The target is the small ribosomal subunit protein eS4 from Arthropoda, possibly a single domain of it.

Target sequence: MQRLIKVDGEVRTDSNYPAGFMDVITIDNTGEYFRLVYNVKGCFAIHRITAEYKLCKVRRVQVGPKGIPFITTHDGRTIRYPDPLVKVNDTIQLDIATNKIMDFIKFDSGNLWMIIGGCNLGRVGTTINRERYPGSFDIAHVKDALGHLFATRLNNVFIIGKGSKAYISLPRDKGC

Starting minibinder sequence: DRRIIREYLRDYYEIMKEEMPRRRARRYLRRLRRAAARRWREARREGKSAAEALDAVIRALIRLFSEIMREVANQ

Computed backbone of the complex, before any changes:
């Protein structure tokens, strides 16, 4: 029997289609939801979830034709009429079914982050010291939950929670 | 500790590889490595503990890396 897989609510029949970080996978025949996240070793893991939402990092905040404000997310979505306080690099909690913002989290030190690229992939923590440079790149000097200090590109830092409270459940899977 | 410094230098090298040719990134990495060694020796001569010397090295590396990346951004 052929299995139908949805990625963010859209049916995918091509088993080779790559899903990305934070995507929600639904298997039609079982009604189960899974989220793609990194584990502490930096490997993709699927994690069973009960709610159909995803976190999205804001890439751009723009004003469109007729003065309509909108944001563009890390996964290419556009969301019209965002809260005016939502800025680039903030994280929104998106209801996948309605494409509406449920909540948002500011890109600030003290909020829970996960590293989504580079050598330190999958680490989590709350301490960020951002350094801005002229041009198109910023560096974050961060301290993870285990007390390890490291440097990374700002675009590798994905806010996943408010304070120490995660907006997603994190997998315990240690096996990569 | 040498392991912590080495990991920090690796992180910088990975960042630099994205912004410049690999040969140029290696040249800056050698400069950073030398600066780390110099600052470590200096801190230990000042009587700082290993933990204090490590902190001094990390702060020096942050400053030097910032100078390098500003230079790169202006080119």
């Amino acid at each position: 029997m052929q299995r139908l897989i949805k990625v963010d609510g859209e049916v995918r029949t091509d088993s080779n289609y790559p899903a990305g970080f934070m995507d929600v996978i639904t298997i039609d025949n079982t009604g189960e939801y899974f989220r793609l996240v990194y584990n502490v070793k930096g490997c993709f893991a699927i994690h069973r979830i009960t709610a159909e939402y995803k976190l999205c990092k804001v890439r751009r905040v723009q004003v469109g034709p007729k003065g309509i404000p909108f944001i563009t997310t890390h996964d290419g979505r556009t969301i019209r009429y965002p809260d005016p306080l939502v800025k680039v690099n903030d994280t929104i909690q998106l209801d996948i079914a309605t494409n509406k913002i449920m909540d948002f989290i500011k890109f600030d030190s003290g909020n829970l982050w996960m590293i989504i690229g580079g050598c330190n992939l999958g680490r989590v923590g709350t301490t960020i010291n951002r350094e801005r440079y002229p041009g198109s790149f910023d560096i974050a000097h961060v301290k993870d939950a285990l007390g390890h200090l490291f440097a990374t590109r700002l675009n590798n830092v994905f806010i996943i929670g408010k304070g120490s409270k995660a907006y997603i459940s994190l997998p315990r899977d240690k096996g990569c | 500790d040498r392991r912590i410094i080495r990991e920090y230098l690796r992180d910088y090298y990975e960042i630099m590889k994205e912004e410049m040719p690999r040969r140029r990134a290696r040249r800056y990495l050698r400069r950073l490595r030398r600066a780390a060694a110099r600052r470590w020796r200096e801190a230990r001569r000042e009587g700082k503990s290993a933990a204090e010397a490590l902190d001094a090295v990390i702060r020096a590396l942050i400053r030097l890396f910032s100078e390098i990346m500003r230079e790169v951004a202006n080119q």

Every structure and binding outcome here is a prediction from a computed model of the interface, not a measurement.

Is predicted binding lost with R10→I and R70→I together? These arginines lie in the binder's first and third helices. Neither has known contacts, because the starting design cannot be placed reliably on the target.

Yes, predicted binding declines. The mutant also lacks a reliable placement, so no contact explains the cost of trading two positive charges for branched hydrocarbon. The starting design remains the current lead.

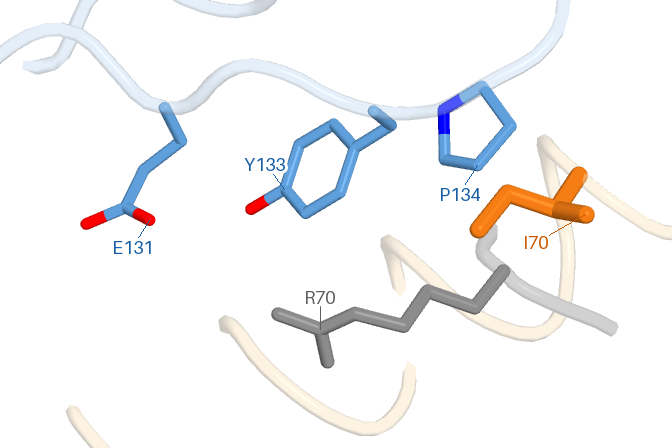
R70→I near target E131, Y133 and P134, with the old side chain gray, the new one orange and target residues blue. These views use one predicted model apiece and draw its polar contacts as dashes; the discussion ignores those that don't recur across predictions.

In what direction, if any, would R70→I alone move predicted binding? The third-helix arginine again has no established partner.

Downward. The binder's position is still uncertain, leaving the reason open, but this mutation is unfavorable even without a change at position 10. R70 is kept.

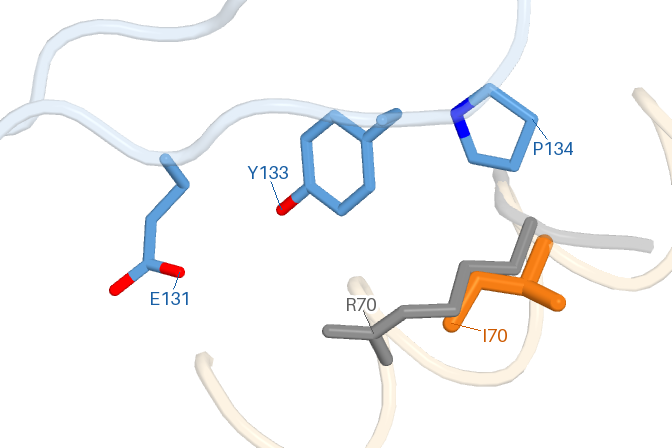
R70→I beside target E131, Y133 and P134.

Do E14→H and I62→K make this a better binder in the model? They replace an acid in the first helix and a hydrophobic residue in the third, neither with assignable contacts.

No, predicted binding is about the same. No dependable complex emerges to show whether both mutations are harmless or one cancels the other, and neither is adopted.

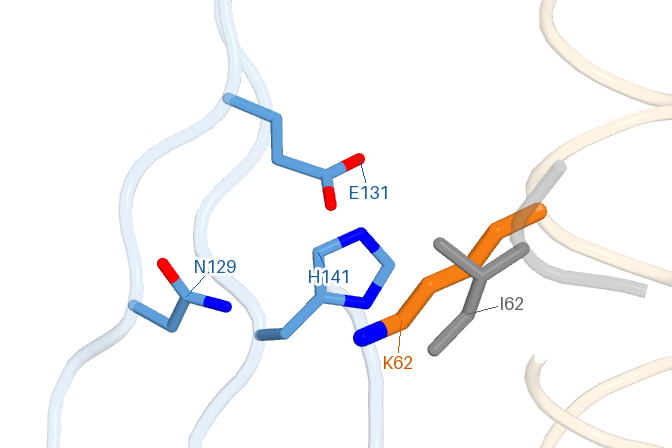
I62→K with target N129, E131 and H141.

Would a mutant with R10→K and E18→K gain or lose predicted affinity compared with the current lead? Both positions are in the first helix, and what they touch is unresolved.

It loses predicted affinity and is set aside. One mutation preserves a positive charge while the other reverses a negative one, but without a trustworthy binding geometry the loss cannot be traced to either.

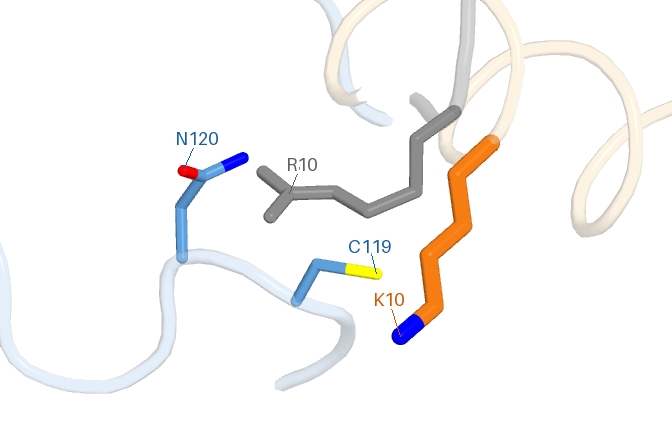
R10→K near target C119 and N120.

Does predicted binding suffer with D11→W? The binder's small first-helix aspartate has no defined contacts so far.

Yes, it weakens. Tryptophan offers a broad surface for packing, yet the mutant finds no convincing site. The extra bulk or the missing carboxylate could be responsible, and D11 stays.

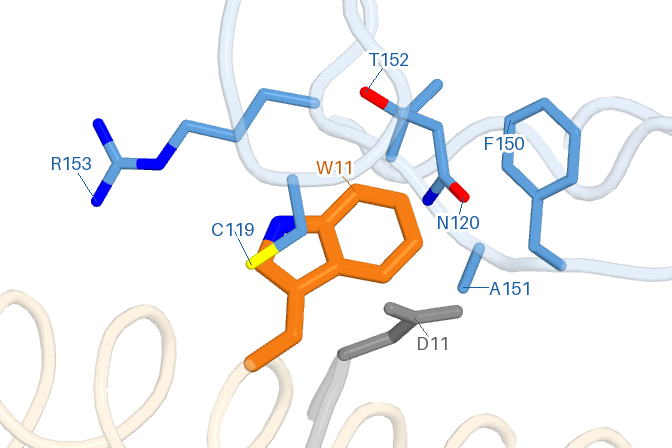
D11→W among target C119, N120, A151 and R153.

Which way, if at all, would N74→R shift predicted binding? This asparagine sits at the end of the binder's third helix, with no identified partner.

It stays roughly put. A longer, positively charged side chain here leaves the binder's placement as doubtful as before, and the current lead is unchanged.

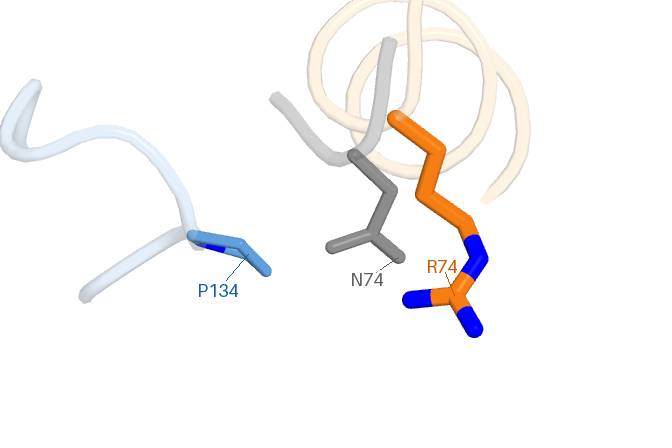
N74→R near target P134.

Is the binder expected to improve with D11→M and M69→L? The first-helix aspartate and the third-helix methionine both lack reliable contacts.

No, it is predicted to be worse, and it still has no settled position. Both replacements of D11 accompany a decline, which may reflect a preference for a small polar residue, although M69→L could contribute here. Both mutations are dropped.

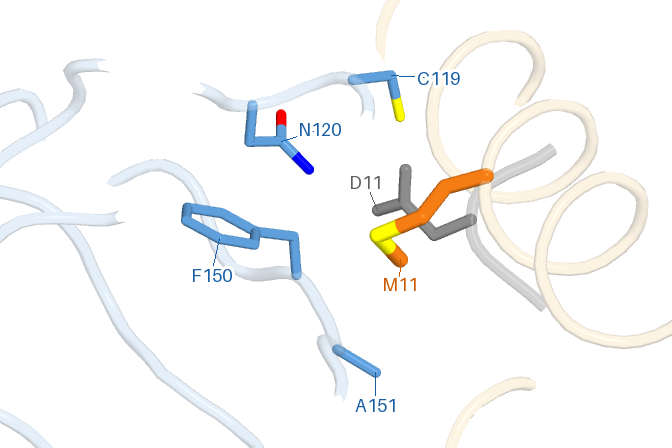
D11→M with target C119, N120, F150 and A151.

Compared with the current lead, does the R10→V, N74→V mutant gain or lose computed affinity? The original polar residues, in the first and third helices, have no contacts that can be trusted.

It loses computed affinity and is discarded. Valine branches close to the backbone and tends to suit helices poorly, which is one possible cause, but the complex is too uncertain to offer an explanation at the interface.

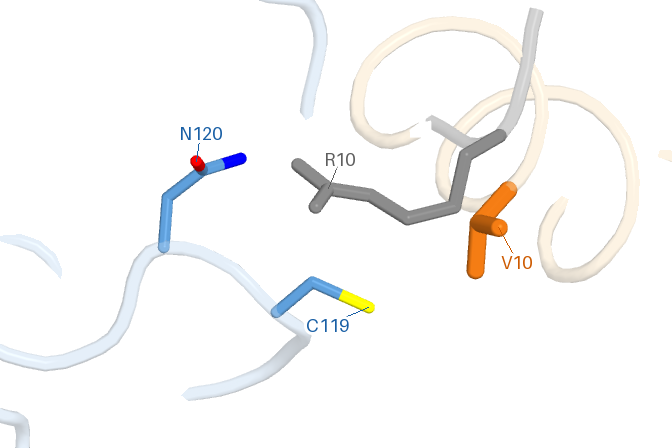
R10→V beside target C119 and N120.

Is modeled binding lost with E14→I and F65→K? Neither the first-helix glutamate nor the third-helix phenylalanine can yet be matched to a target residue.

Yes, modeled binding falls. One helix gains a hydrophobic group while the other gives up an aromatic ring for a charge. With no credible docking their effects cannot be separated, and neither is retained.

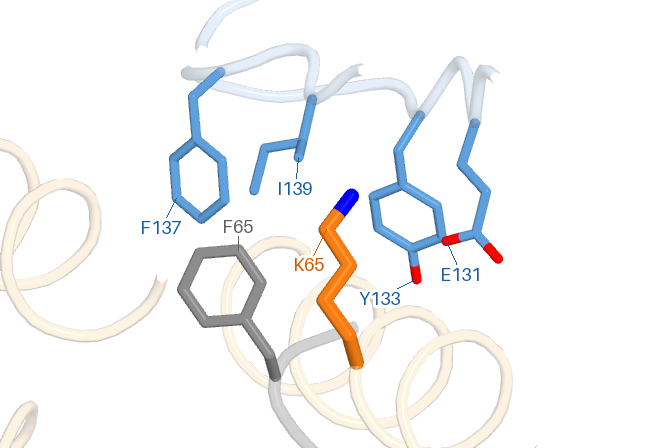
F65→K with target E131, Y133, F137 and I139.

In what direction, if any, would E19→P move computed binding? The binder's E19 lies in the loop after the first helix, and its partners are unknown.

In neither direction; it stays about level. Proline restricts the backbone, which a loop can often accommodate, but the binder remains without a clear site. The current lead keeps E19.

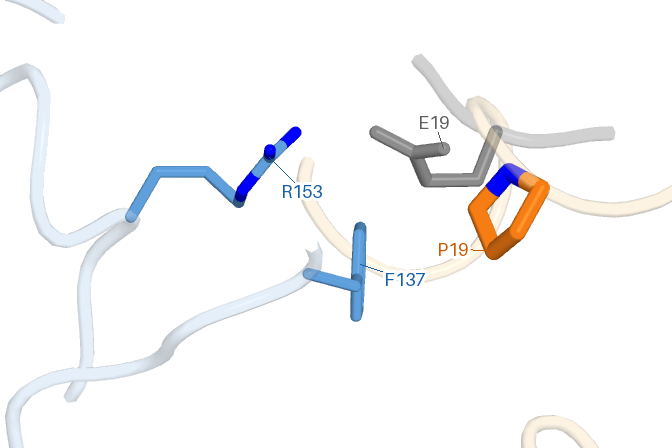
E19→P near target F137 and R153.

Does Y12→F make a better binder in the prediction? This first-helix tyrosine has no dependable contacts to go by.

No, a worse one. Only the hydroxyl is removed, which suggests that this group is useful, though the poorly defined complex cannot show how. Y12 is kept.

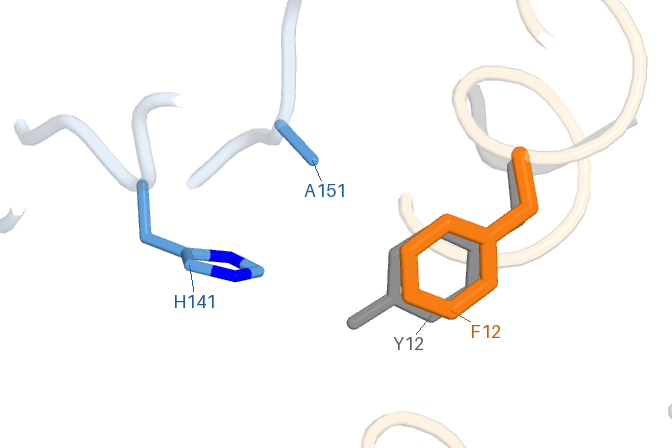
Y12→F beside target H141 and A151.

Would E14→H on its own gain or lose predicted affinity relative to the current lead? The first-helix glutamate still has no assigned partner.

It loses predicted affinity, again with no firm placement, and is not adopted. Since the same mutation is roughly neutral alongside I62→K, that lysine may offset the loss, but this is a weak inference from uncertain structures.

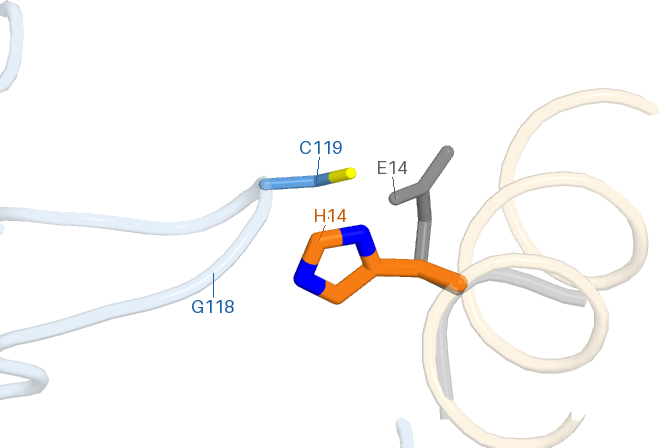
E14→H near target G118 and C119.

Is predicted binding lost with I4→E and M69→W? The isoleucine is early in the binder's first helix, the methionine is late in its third, and neither has established contacts.

No, predicted binding rises greatly, and the binder now takes up a defined position. Its W69 packs against Y133 and F137 in a target loop, while its E4 only grazes target H148. A large indole ring plausibly suits this aromatic patch better than a flexible methionine does. The contacts point toward W69, but the mutations arrive together, so the gain belongs to the pair. This mutant becomes the current lead.

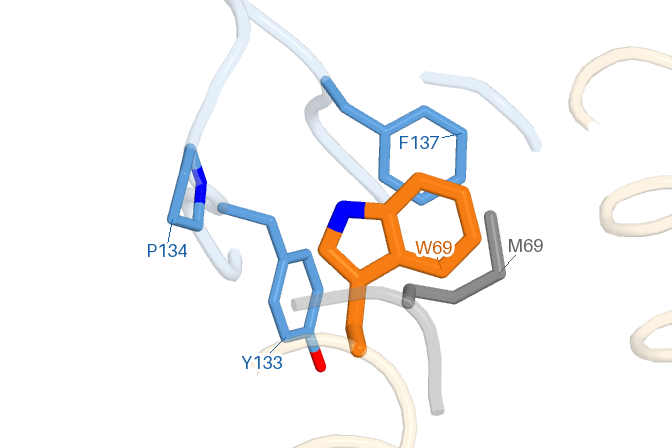
M69→W with target Y133, P134 and F137.

Which way, if at all, would E19→P move predicted binding in this new background? The binder's loop glutamate now rests against target F137 and forms a salt bridge with target R153.

Upward. P19 keeps the contact with F137 but gives up the salt bridge. Elsewhere, binder W69 picks up target P134, and binder R10 loses its packing against target C119. Proline's nonpolar ring and stiffer backbone may hold the loop against F137 well enough to outweigh the ion pair. That benefit would presumably require a binder already seated on the target, which fits the mutation's earlier lack of effect. E19→P joins the current lead.

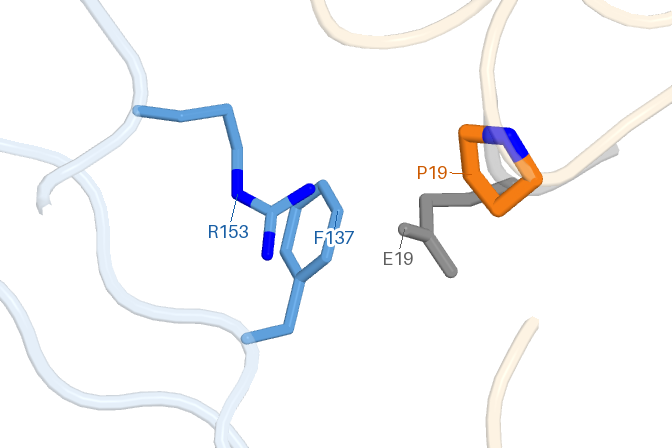
E19→P beside target F137 and R153.

Does F65→Y make the modeled binder a better one? In the third helix, F65 lies against target Y133, F137 and I139.

No, it is predicted to be far worse, and the binder no longer has a reliable position. The only addition is a hydroxyl at the tip of the ring. In this largely nonpolar patch it may be crowded, or buried without a hydrogen-bond partner. The earlier decline with F65→K is compatible with a dislike of polar groups here, though that mutant carries a second change. F65 stays.

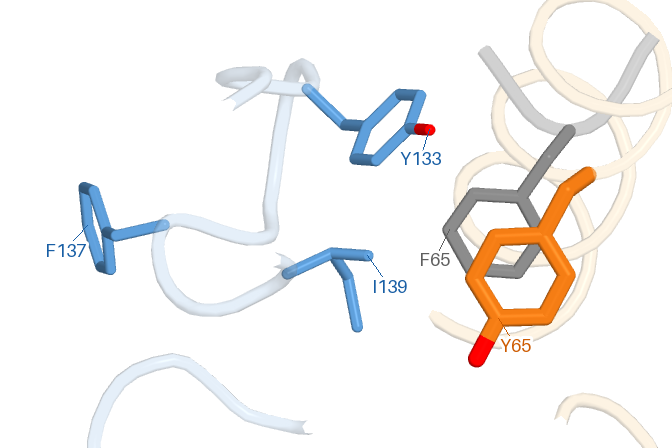
F65→Y among target Y133, F137 and I139.

Does the Y8→I mutant gain or lose predicted affinity compared with the current lead? The binder's first-helix Y8 hydrogen-bonds to target H141 and packs against H141, L149, F150 and A151, all in strands.

It gains predicted affinity, although I8 makes only glancing contact with H141 and L149. Binder Y12 takes over the hydrogen bond to H141 and packs against A151, and binder R10 returns to target C119. Meanwhile, binder I15, I62 and F65 lose their contacts with target F137, E131 and Y133, respectively. Removing the bulky ring may let the first helix settle more comfortably on the strands, though the contacts alone do not show why this trade is favorable. Y8→I is carried into the current lead.

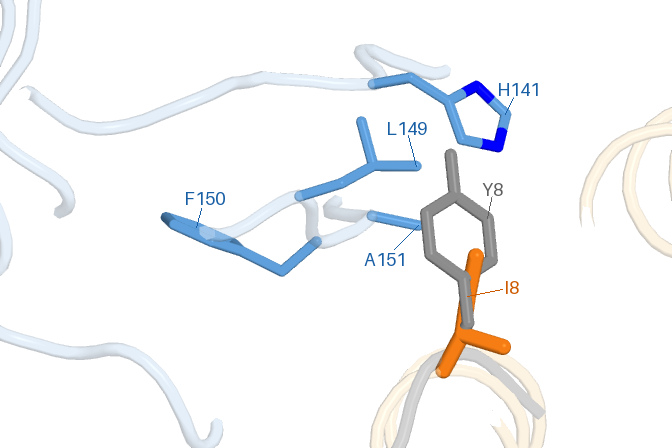
Y8→I with target H141, L149, F150 and A151.

Is predicted binding lost with W69→F? The binder's third-helix tryptophan now packs against target Y133, F137, I139 and R153, and hydrogen-bonds to the backbone of F137.

Yes, predicted binding drops sharply. F69 still meets Y133, F137 and I139, but it misses R153 and has no ring NH to donate to the backbone. Binder A73 also leaves target F137. Binder R10 loses its hydrogen bond to target N120, along with its unfavorable closeness to target R123, while binder Y12 gains packing against target H141. Aromatic character alone seems insufficient at position 69, where the indole's size and hydrogen bond probably both help. W69 is retained.

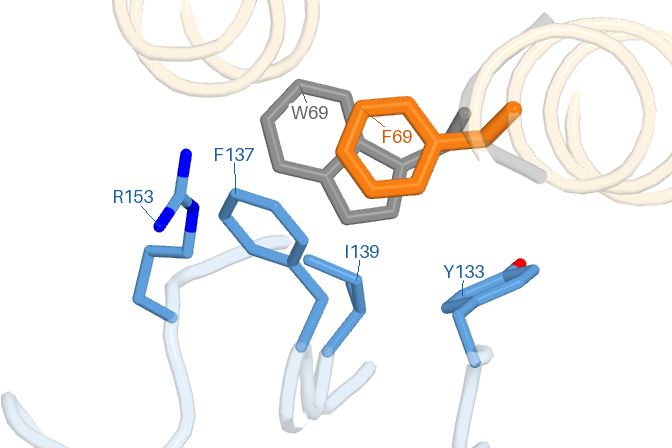
W69→F among target Y133, F137, I139 and R153.

The best design overall carries I4→E, Y8→I, E19→P and M69→W. It is predicted to bind far better than the starting design, and its interface is modeled with confidence.

Final sequence: DRREIREILRDYYEIMKEPMPRRRARRYLRRLRRAAARRWREARREGKSAAEALDAVIRALIRLFSEIWREVANQ

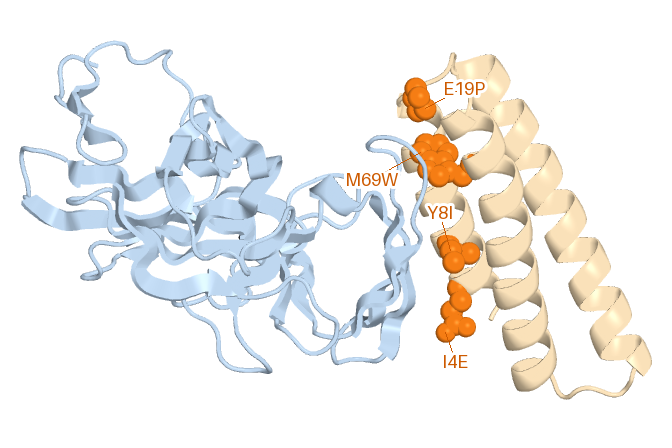
The whole final complex, with the target pale blue, the binder pale orange and the side chains that differ from the start shown as orange spheres.

Against this target, the predictions favor a binder that covers the hydrophobic patch formed by Y133, P134, F137 and I139. On the binder's third helix, position 69 calls for tryptophan, which combines broad packing with a backbone hydrogen bond, and position 65 for a plain phenylalanine ring against target I139. Around them, binder S66 hydrogen-bonds to target Y133, R70 packs against the same ring, and the small A73 fits against P134 and F137. Binder I62 rests on target H141, and a proline at binder position 19 is favored beside F137.

The binder's first helix supplies a more polar set of contacts. Its Y12 hydrogen-bonds to target H141, its D11 to N120 and the backbone of A151, and its E18 forms a salt bridge with R153. Binder I15 adds nonpolar packing across target I139, A151, T152 and R153. Binder R10 and E14 lie against target C119, with R10 also bonding to N120 despite the like charge of R123 nearby. These roles rest mainly on the final model, since positions 10, 11, 12, 14 and 18 are varied only before the binder has a defined site, and position 15 not at all.

The predictions argue most strongly against adding a hydroxyl at binder position 65 or shrinking the tryptophan at 69 to phenylalanine. More tentatively, they discourage removing the Y12 hydroxyl, putting a large hydrophobic residue at 11 or placing isoleucine at 70. They also favor isoleucine over tyrosine at position 8, where a side chain that touches less of the target gives the better predicted interface.